# A nanobody against a NUDIX hydrolase, one side chain at a time

Our target was a NUDIX hydrolase from a Leptospiraceae bacterium: MAPGFFQITLKVFLVNADRDLLVLRDAKQQCGDLPGGRLDPGEIYQPFTRSIERELREELGTRWKYRLIDTQQPCFVFPHFIQESDSEALGLAFRAEYLSGDLTLSDEHDRMEWVSLSDYDPRGYFPAYLVDAVLEFQKSYASGLRNGYEAD

Our starting binder was a nanobody of 124 residues: QVQLVESGGGLVQTGDSLRLSCAASGRTSDINFMGWFRQAPGKERELVAAISWFNGYTYYADFAKGRFTISRDNAKNMLYLRMSSLKPEDTAVYYCAATDSFGIKSLEKGKSYWGQGTQVTVSS

Computed backbone of the complex, before any changes:
Amino acid sequence: MAPGFFQITLKVFLVNADRDLLVLRDAKQQCGDLPGGRLDPGEIYQPFTRSIERELREELGTRWKYRLIDTQQPCFVFPHFIQESDSEALGLAFRAEYLSGDLTLSDEHDRMEWVSLSDYDPRGYFPAYLVDAVLEFQKSYASGLRNGYEAD
Amino acid sequence: QVQLVESGGGLVQTGDSLRLSCAASGRTSDINFMGWFRQAPGKERELVAAISWFNGYTYYADFAKGRFTISRDNAKNMLYLRMSSLKPEDTAVYYCAATDSFGIKSLEKGKSYWGQGTQVTVSS
């Protein structure tokens, strides 16, 4: 049996100081999306952080600052079916913190909104594969939060 | 820029069914969610049911589950609420709402468009 071919897609969970998640609207499909995308040819030979930085620059512009969190490995991985190419991909989830500056959308996304991580419901707006990813991130993020500072 | 007009309310008896309709007009291409709210006298407006314009995902308040069905007709820009097994506590003004924001909570907050409401009265 021959090995399968799978694309790699990166998705960035960008969170601000108010614990809101950045949600984008896909300009073509008019549904929820996250910053990120598929690796370009050859990018598998470099650290994924370079691909993440390319996607963030392309999709959100260069007039803002962020911090990538735990760049040694993704927060989690998830299956992704790509409908327009009828193909399978492995989604890699990364976390970033928004620090400051102005976000500038590319033509791929025509709106953005910050949504509260604690009570946002992705099921009515995201494609199915991203619903599960957003729910997993919300669960993981809540588990990392204690009532107040963890040193207490 | 979105106008919502409800219809179908009235006086019914306990156990009856009723279908509410909401016609959306104007700048409807950006609608992401629509829903029904109700407000009884002296009470706060509460969500009854909502539906995603993107994928048809539905949400129901606990009191509505099993008794109410929300549906849509995207071609006609119509939202419906079929209410079955009506009880006196369902008596309220029912409002249609729409939002272009990215989540169901946005129906209760900020940028929602609202209809004028239609009265439903359920007698014992």

The site had two parts. The target's strands supplied V23, L24, R25, Q30, R111, M112, E113 and V115, and its loops supplied D119, Y120, D121, R123, G124, Y125 and F126. The nanobody's CDR1 and CDR2 lay mostly along R123 to Y125, while CDR3 reached the strands. I'll number each chain sequentially, without an antibody numbering scheme.

Every structure here was predicted, and every effect came from a computed assessment of the interface, with nothing measured. Each design was made from the running best and compared with it. The substituted residues were always the binder's.

## Contacts with Y125 and D119

We began with N32D in CDR1, where the asparagine packed against the target's Y125. This substitution was predicted to yield a far looser binder. The model could no longer place the nanobody with confidence, so there were no new contacts to inspect. Aspartate is nearly the same shape as asparagine, which suggests that the trouble was a negative charge against an aromatic ring, or the loss of the amide's hydrogen-bond donor.

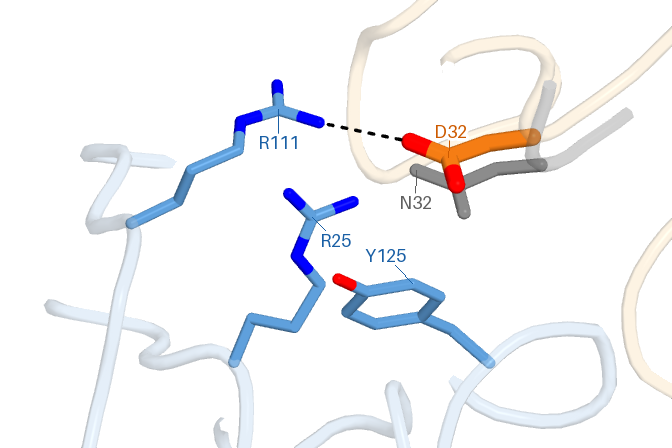
N32D near the target's R25, R111 and Y125, with the old side chain gray, the new one orange and target residues blue. Here and below, any dashes link polar atoms that lie close in one sampled model; only those that persist from model to model count as bonds in the text.

Next came K105W in CDR3, where the lysine only grazed the target's D119. The computed binding was about level with the running best. Tryptophan also just brushed D119, so it probably had little chance to use its large ring. We kept the starting design.

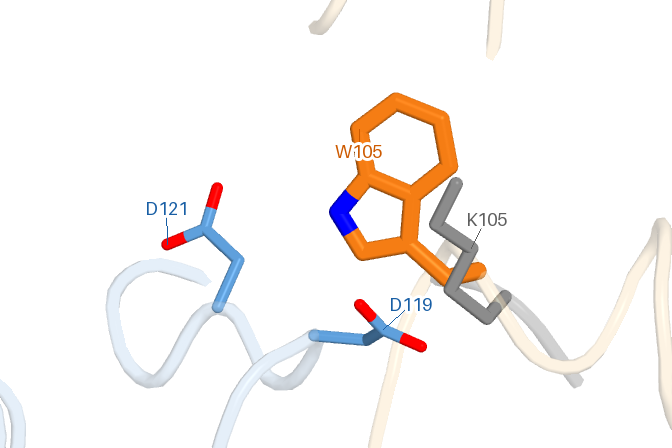
K105W beside the target's D119 and D121.

Then F54T, in CDR2, replaced a phenylalanine that rested on the target's C31 and Y125. The predicted outlook for binding was positive, and this became the running best. Threonine gave up that packing and made only a glancing contact with G124, so its own contacts did not explain the gain. Perhaps a smaller residue let CDR2 settle differently: in this design, the binder's N55 also packed on G124, and its Y57 reached D121.

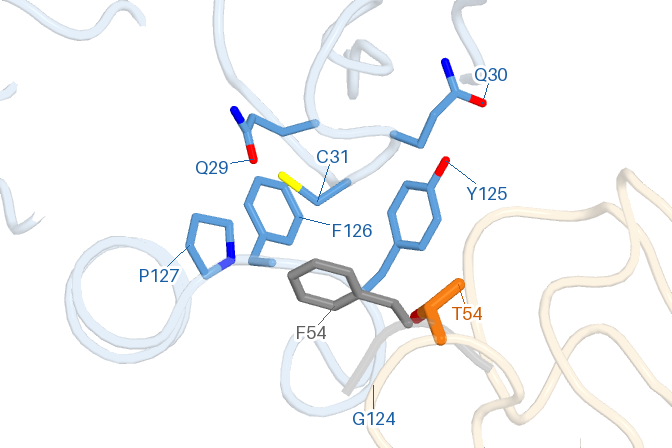
F54T among the target's Q29 to C31 and G124 to P127.

## The strands and the neighboring loop

With T54 in place, the next design combined F102L and K105W. The binder's F102 packed against V23, L24, R25, R111, M112, E113 and Y125, and its backbone hydrogen-bonded to E113 and Y120. K105 was still only skimming D119. Together, the substitutions appeared to disfavor binding in the model, and the pair was dropped.

Leucine kept the backbone bonds but lost L24 and R25, while W105 leaned on Y120. The binder's S101 gained a hydrogen bond to E113, and its D30 lost a salt bridge to R25. Losing hold around R25 may have been the cost in this combination, though we could not assign it to either substitution.

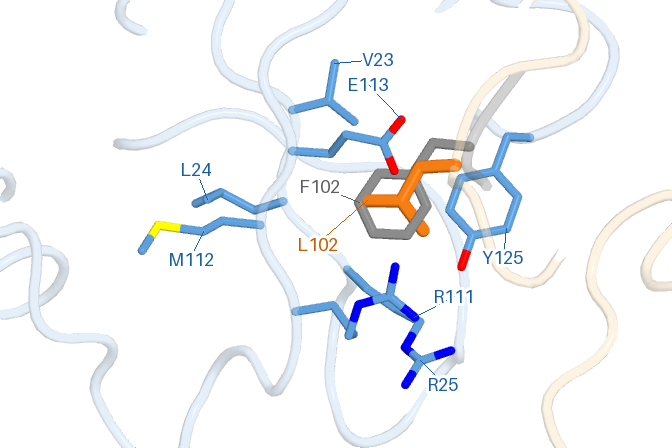
F102L against the target's V23 to R25, R111 to E113 and Y125.

Another pair was F33M with N55D. F33 lay against the target's G124, as did N55, which also hydrogen-bonded to the backbone of R123. The pair was predicted to yield a much looser binder, with no reliable placement on the target. If N55 donated its bond to a backbone carbonyl, a charged aspartate could not replace it. Methionine also lacks a flat ring to lay on a glycine, so either change could have been responsible.

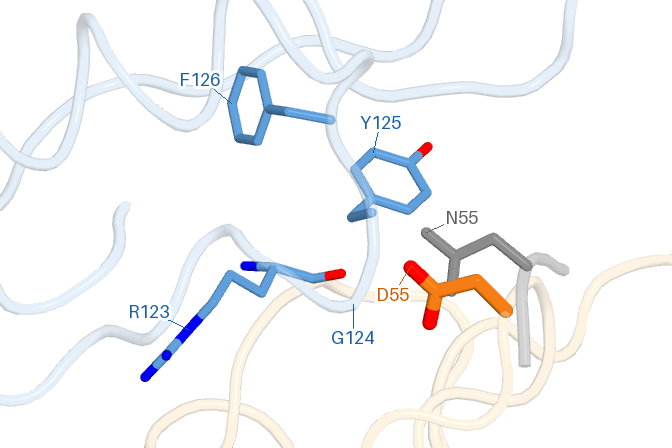
N55D beside the target's R123 to F126.

K109R changed a CDR3 lysine that had no lasting contact with the target. By the prediction, this binder was on par with the running best, and it was not carried forward. Arginine did form a salt bridge with D119. But an exposed ion pair competes with water, which may be why the new contact brought no clear benefit.

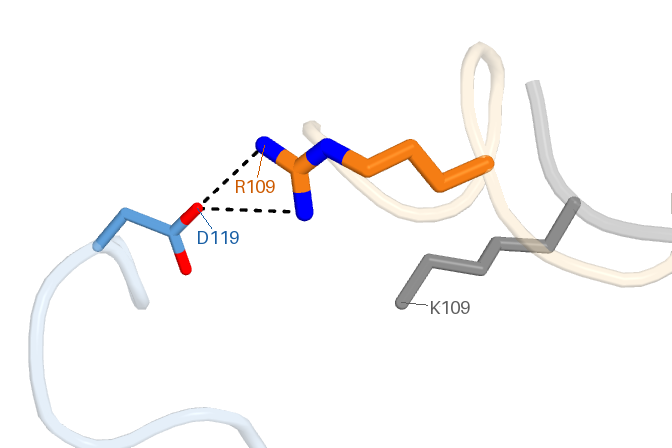
K109R and the target's D119.

G103L put a side chain on a CDR3 glycine that lightly touched the target's Y120. The predicted outlook for binding was strongly negative. Leucine packed on Y120, the binder's S101 bonded to E113, and its K105 formed a salt bridge with D119. Yet F102 lost its backbone hydrogen bond to Y120, and Y57 lost its bond to D121. I would infer that fitting leucine in shifted the loop, at a price the added contacts could not repay.

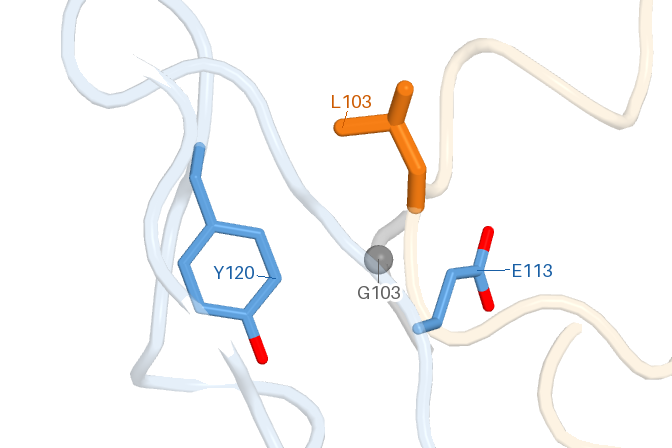
G103L near the target's E113 and Y120.

Then came F33L with D100S. The phenylalanine sat on the target's G124, and the backbone of D100 hydrogen-bonded to R111. In the model, the pair appeared to disfavor binding heavily, leaving the nanobody's position uncertain. Serine could in principle make the same backbone bond, but it removed a negative charge near an arginine, while leucine removed an aromatic face. We could not separate those explanations.

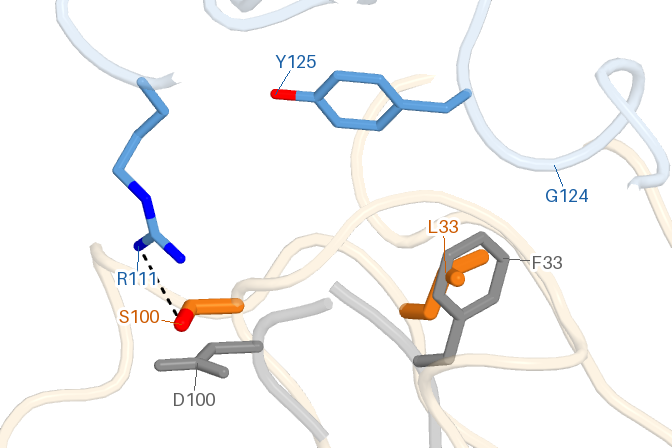
F33L and D100S with the target's R111, G124 and Y125.

## Where CDR2 meets D121 to G124

Y57D replaced a tyrosine that hydrogen-bonded to the target's D121 and R123 and packed against both, as well as G124. It was predicted to yield a looser binder. Aspartate retained only a faint touch on G124. Elsewhere, the binder's T54 met C31, Y59 bonded to the backbone of R123, and K105 paired with D119, but these did not make up the difference. A short side chain probably lacked tyrosine's reach and broad surface, even with a charge that might have suited R123.

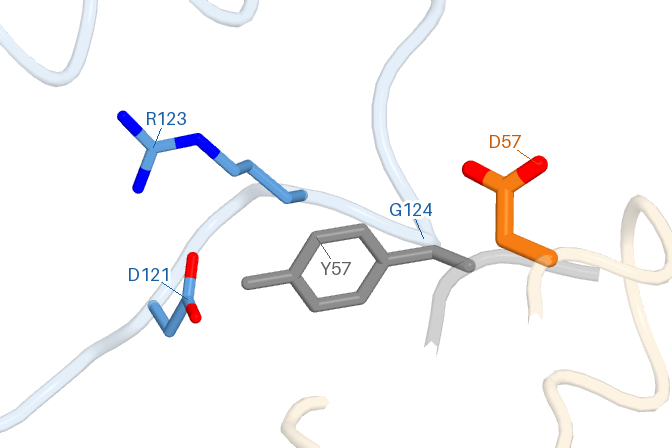
Y57D facing the target's D121, R123 and G124.

N55H returned to the asparagine that bonded to the R123 backbone and rested on G124. The computed result was a binder likely far looser than the running best, with no dependable arrangement of the complex. Histidine can donate a hydrogen bond, but from a bulkier ring and at a different angle. This position seemed to need the size and geometry of the amide.

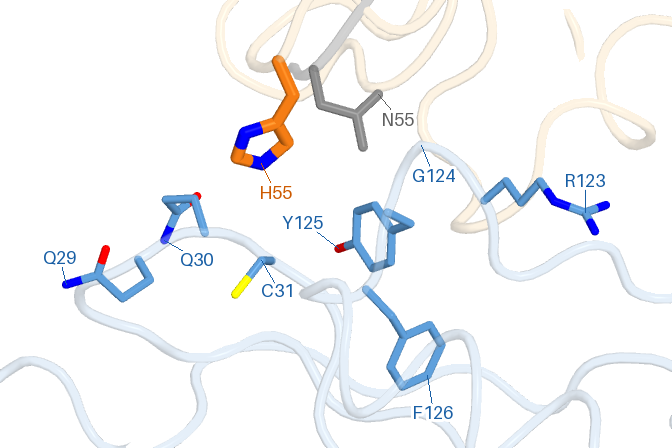
N55H among the target's Q29 to C31 and R123 to F126.

The next design joined Y57N, at the tyrosine spanning D121, R123 and G124, to D100Y, at the aspartate whose backbone bonded to R111. The predicted outlook for binding was very poor, and the model found no convincing way to seat the binder. Shortening residue 57 may have cost what it did with aspartate, and tyrosine at 100 may have crowded R111. Neither substitution was tested alone.

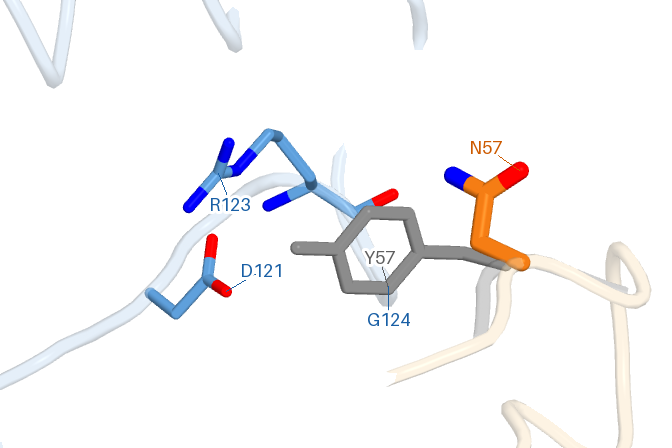
Y57N, laid onto the earlier design's pose, with the target's D121, R123 and G124.

## Around R25 and Y125

D30E lengthened the CDR1 aspartate that formed a salt bridge with the target's R25. Taken on its own, it appeared neutral for predicted binding, so we stayed with aspartate. Glutamate preserved the bridge, although the binder's F102 slipped off L24. Presumably the flexible arginine could meet either acid.

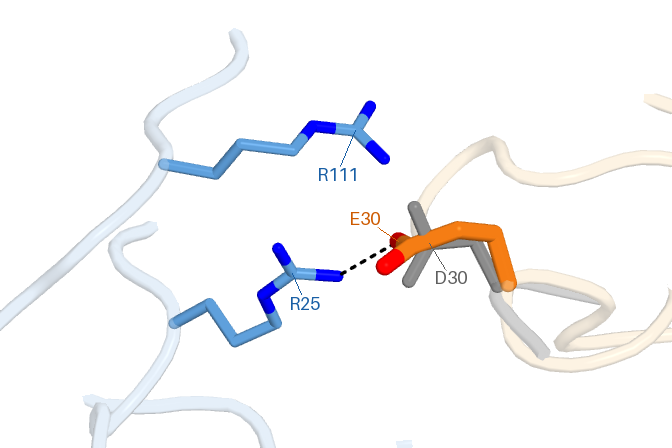
D30E near the target's R25 and R111.

F102K put a charge in place of the ring nestled between the target's strands and Y125. It was predicted to yield a far looser binder, one that could not be positioned with any certainty. The target's E113 might look like a partner for lysine, but R25 and R111 lined the same pocket. Burying a positive charge there, next to V23, was probably expensive.

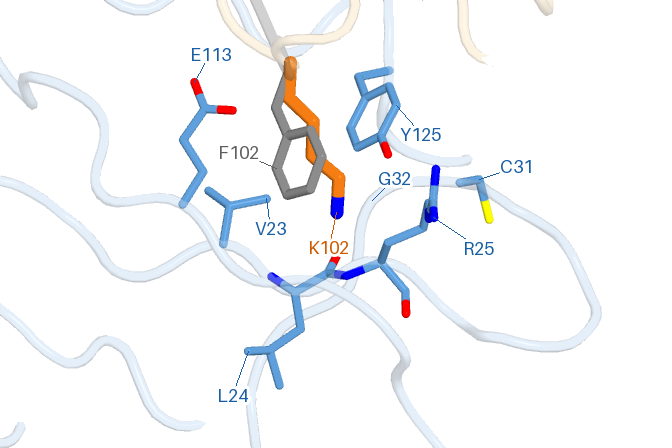
F102K, laid onto the earlier design's pose, among the target's V23 to R25, C31, G32, E113 and Y125.

S52D changed a CDR2 serine that packed on the target's G124 and hydrogen-bonded to its backbone. The prediction put binding far below the running best and offered no trustworthy complex. A small hydroxyl can tuck in close to a backbone, whereas a carboxylate likely needed more room and more water than this spot allowed.

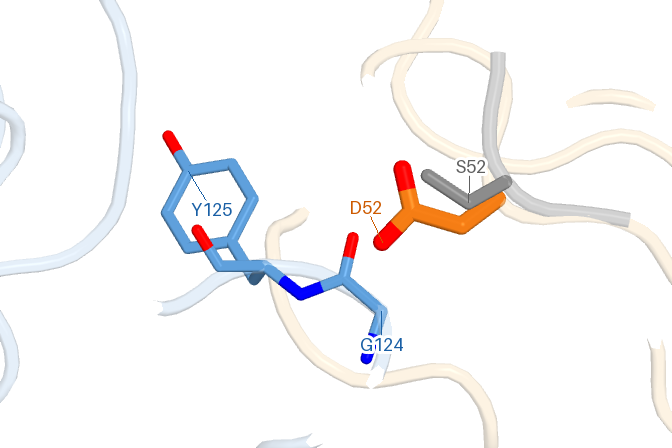
S52D, laid onto the earlier design's pose, beside the target's G124 and Y125.

D30W and F33N came together, replacing the acid paired with R25 and the ring lying on G124. The computed outlook for binding was sharply negative, with the nanobody's placement unresolved. Tryptophan could not keep the salt bridge, and asparagine offered little nonpolar surface. Every design that replaced F33 had now fared badly, but each had carried a second substitution, so the case for that ring remained indirect.

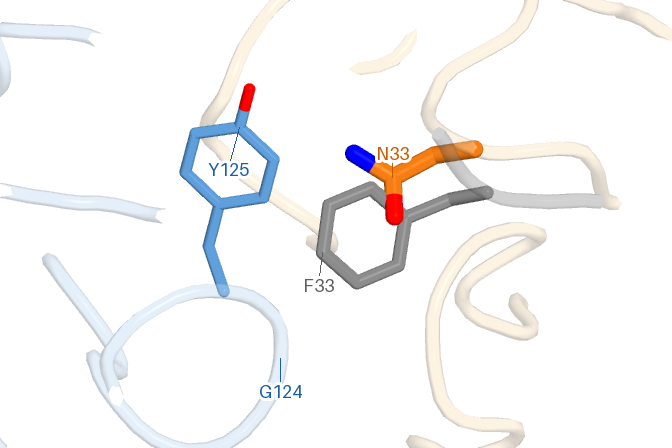
F33N next to the target's G124 and Y125.

## CDR3 from the pocket to D119

F102Y added just a hydroxyl to the ring enclosed by the strands and Y125. Even so, taken on its own, it appeared to disfavor binding severely in the prediction, and no well-defined complex emerged. The pocket may have had neither space nor a hydrogen-bond partner for that oxygen. As with lysine, a polar tip seemed unwelcome.

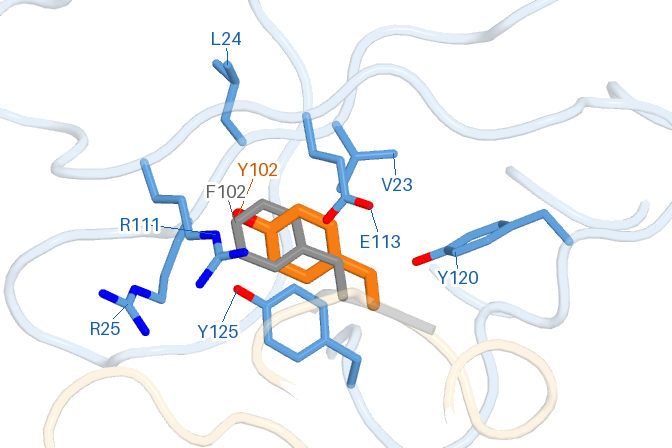
F102Y among the target's V23 to R25, R111, E113, Y120 and Y125.

Then F102L was paired with G103N, changing both the pocket phenylalanine and the glycine that brushed the target's Y120. The pair was predicted to yield a tighter binder and became the running best, carrying T54, L102 and N103.

This time leucine kept all of phenylalanine's packing partners, including L24 and R25, and both backbone bonds. Asparagine packed on V115 and Y120. The binder's F33 regained Y125 and its S101 bonded to E113, although Y57 let go of D121. Unlike the G103L design, this one added packing at 103 while preserving the backbone bond to Y120. The two new residues may have suited each other, but neither was tried alone, so the credit belongs to the pair.

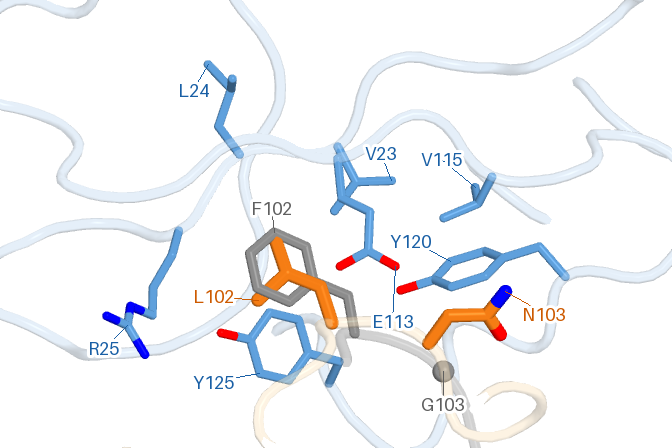
F102L and G103N with the target's V23 to R25, E113, V115, Y120 and Y125.

On that background we saw K105W again, with the lysine still making only slight contact with the target's D119. The computed binder was likely tighter than the running best, and the substitution was kept. Tryptophan now packed on D119 and hydrogen-bonded to its backbone, presumably through the indole NH. The same substitution had been neutral in the starting design, so the changes since then, most plausibly L102 and N103, may have brought the ring into position.

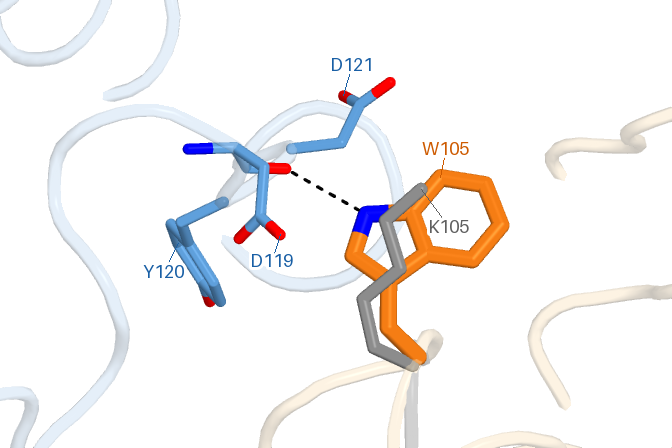
K105W alongside the target's D119, Y120 and D121.

## What this target wants

The best design overall carried F54T, F102L, G103N and K105W. It had a confidently modelled interface and was predicted to bind far better than the start.

Here is its sequence: QVQLVESGGGLVQTGDSLRLSCAASGRTSDINFMGWFRQAPGKERELVAAISWTNGYTYYADFAKGRFTISRDNAKNMLYLRMSSLKPEDTAVYYCAATDSLNIWSLEKGKSYWGQGTQVTVSS

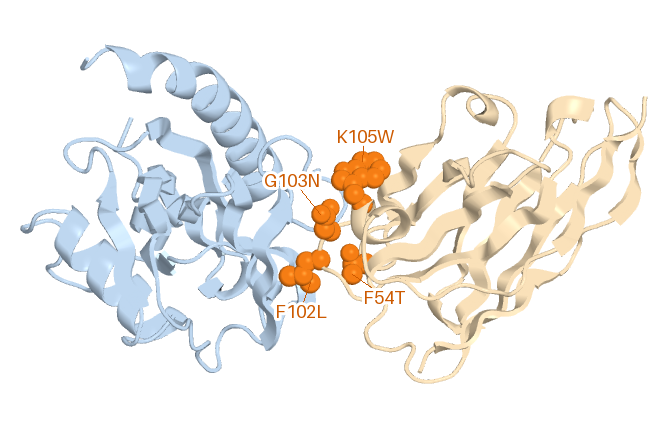
The whole final complex, with the target pale blue, the binder pale orange and the side chains that differ from the start as orange spheres.

The predictions favor a nonpolar side chain at binder position 102, packed among the target's V23, R25, R111, E113 and Y125, with its backbone bonded to E113 and Y120. Phenylalanine served, as did leucine alongside N103, while lysine and tyrosine did not. Around it, they favor N103 against V115 and Y120 and, in that setting, W105 on D119. D100 and S101 completed this patch with hydrogen bonds to R111 and E113.

Along the target's R123 to Y125, the predictions favor small neutral polar residues at 52 and 55 to bond with the backbone, tyrosine at 57, asparagine at 32, threonine over phenylalanine at 54 and, less certainly, phenylalanine at 33. They argue against aspartate at 32, 52 or 57, histidine at 55 and leucine at 103. Peripheral salt bridges seemed to offer little: adding one at 109 made no clear difference, and the one from D30 was absent from the final interface. Above all, the predictions favor packing that leaves the backbone hydrogen bonds intact.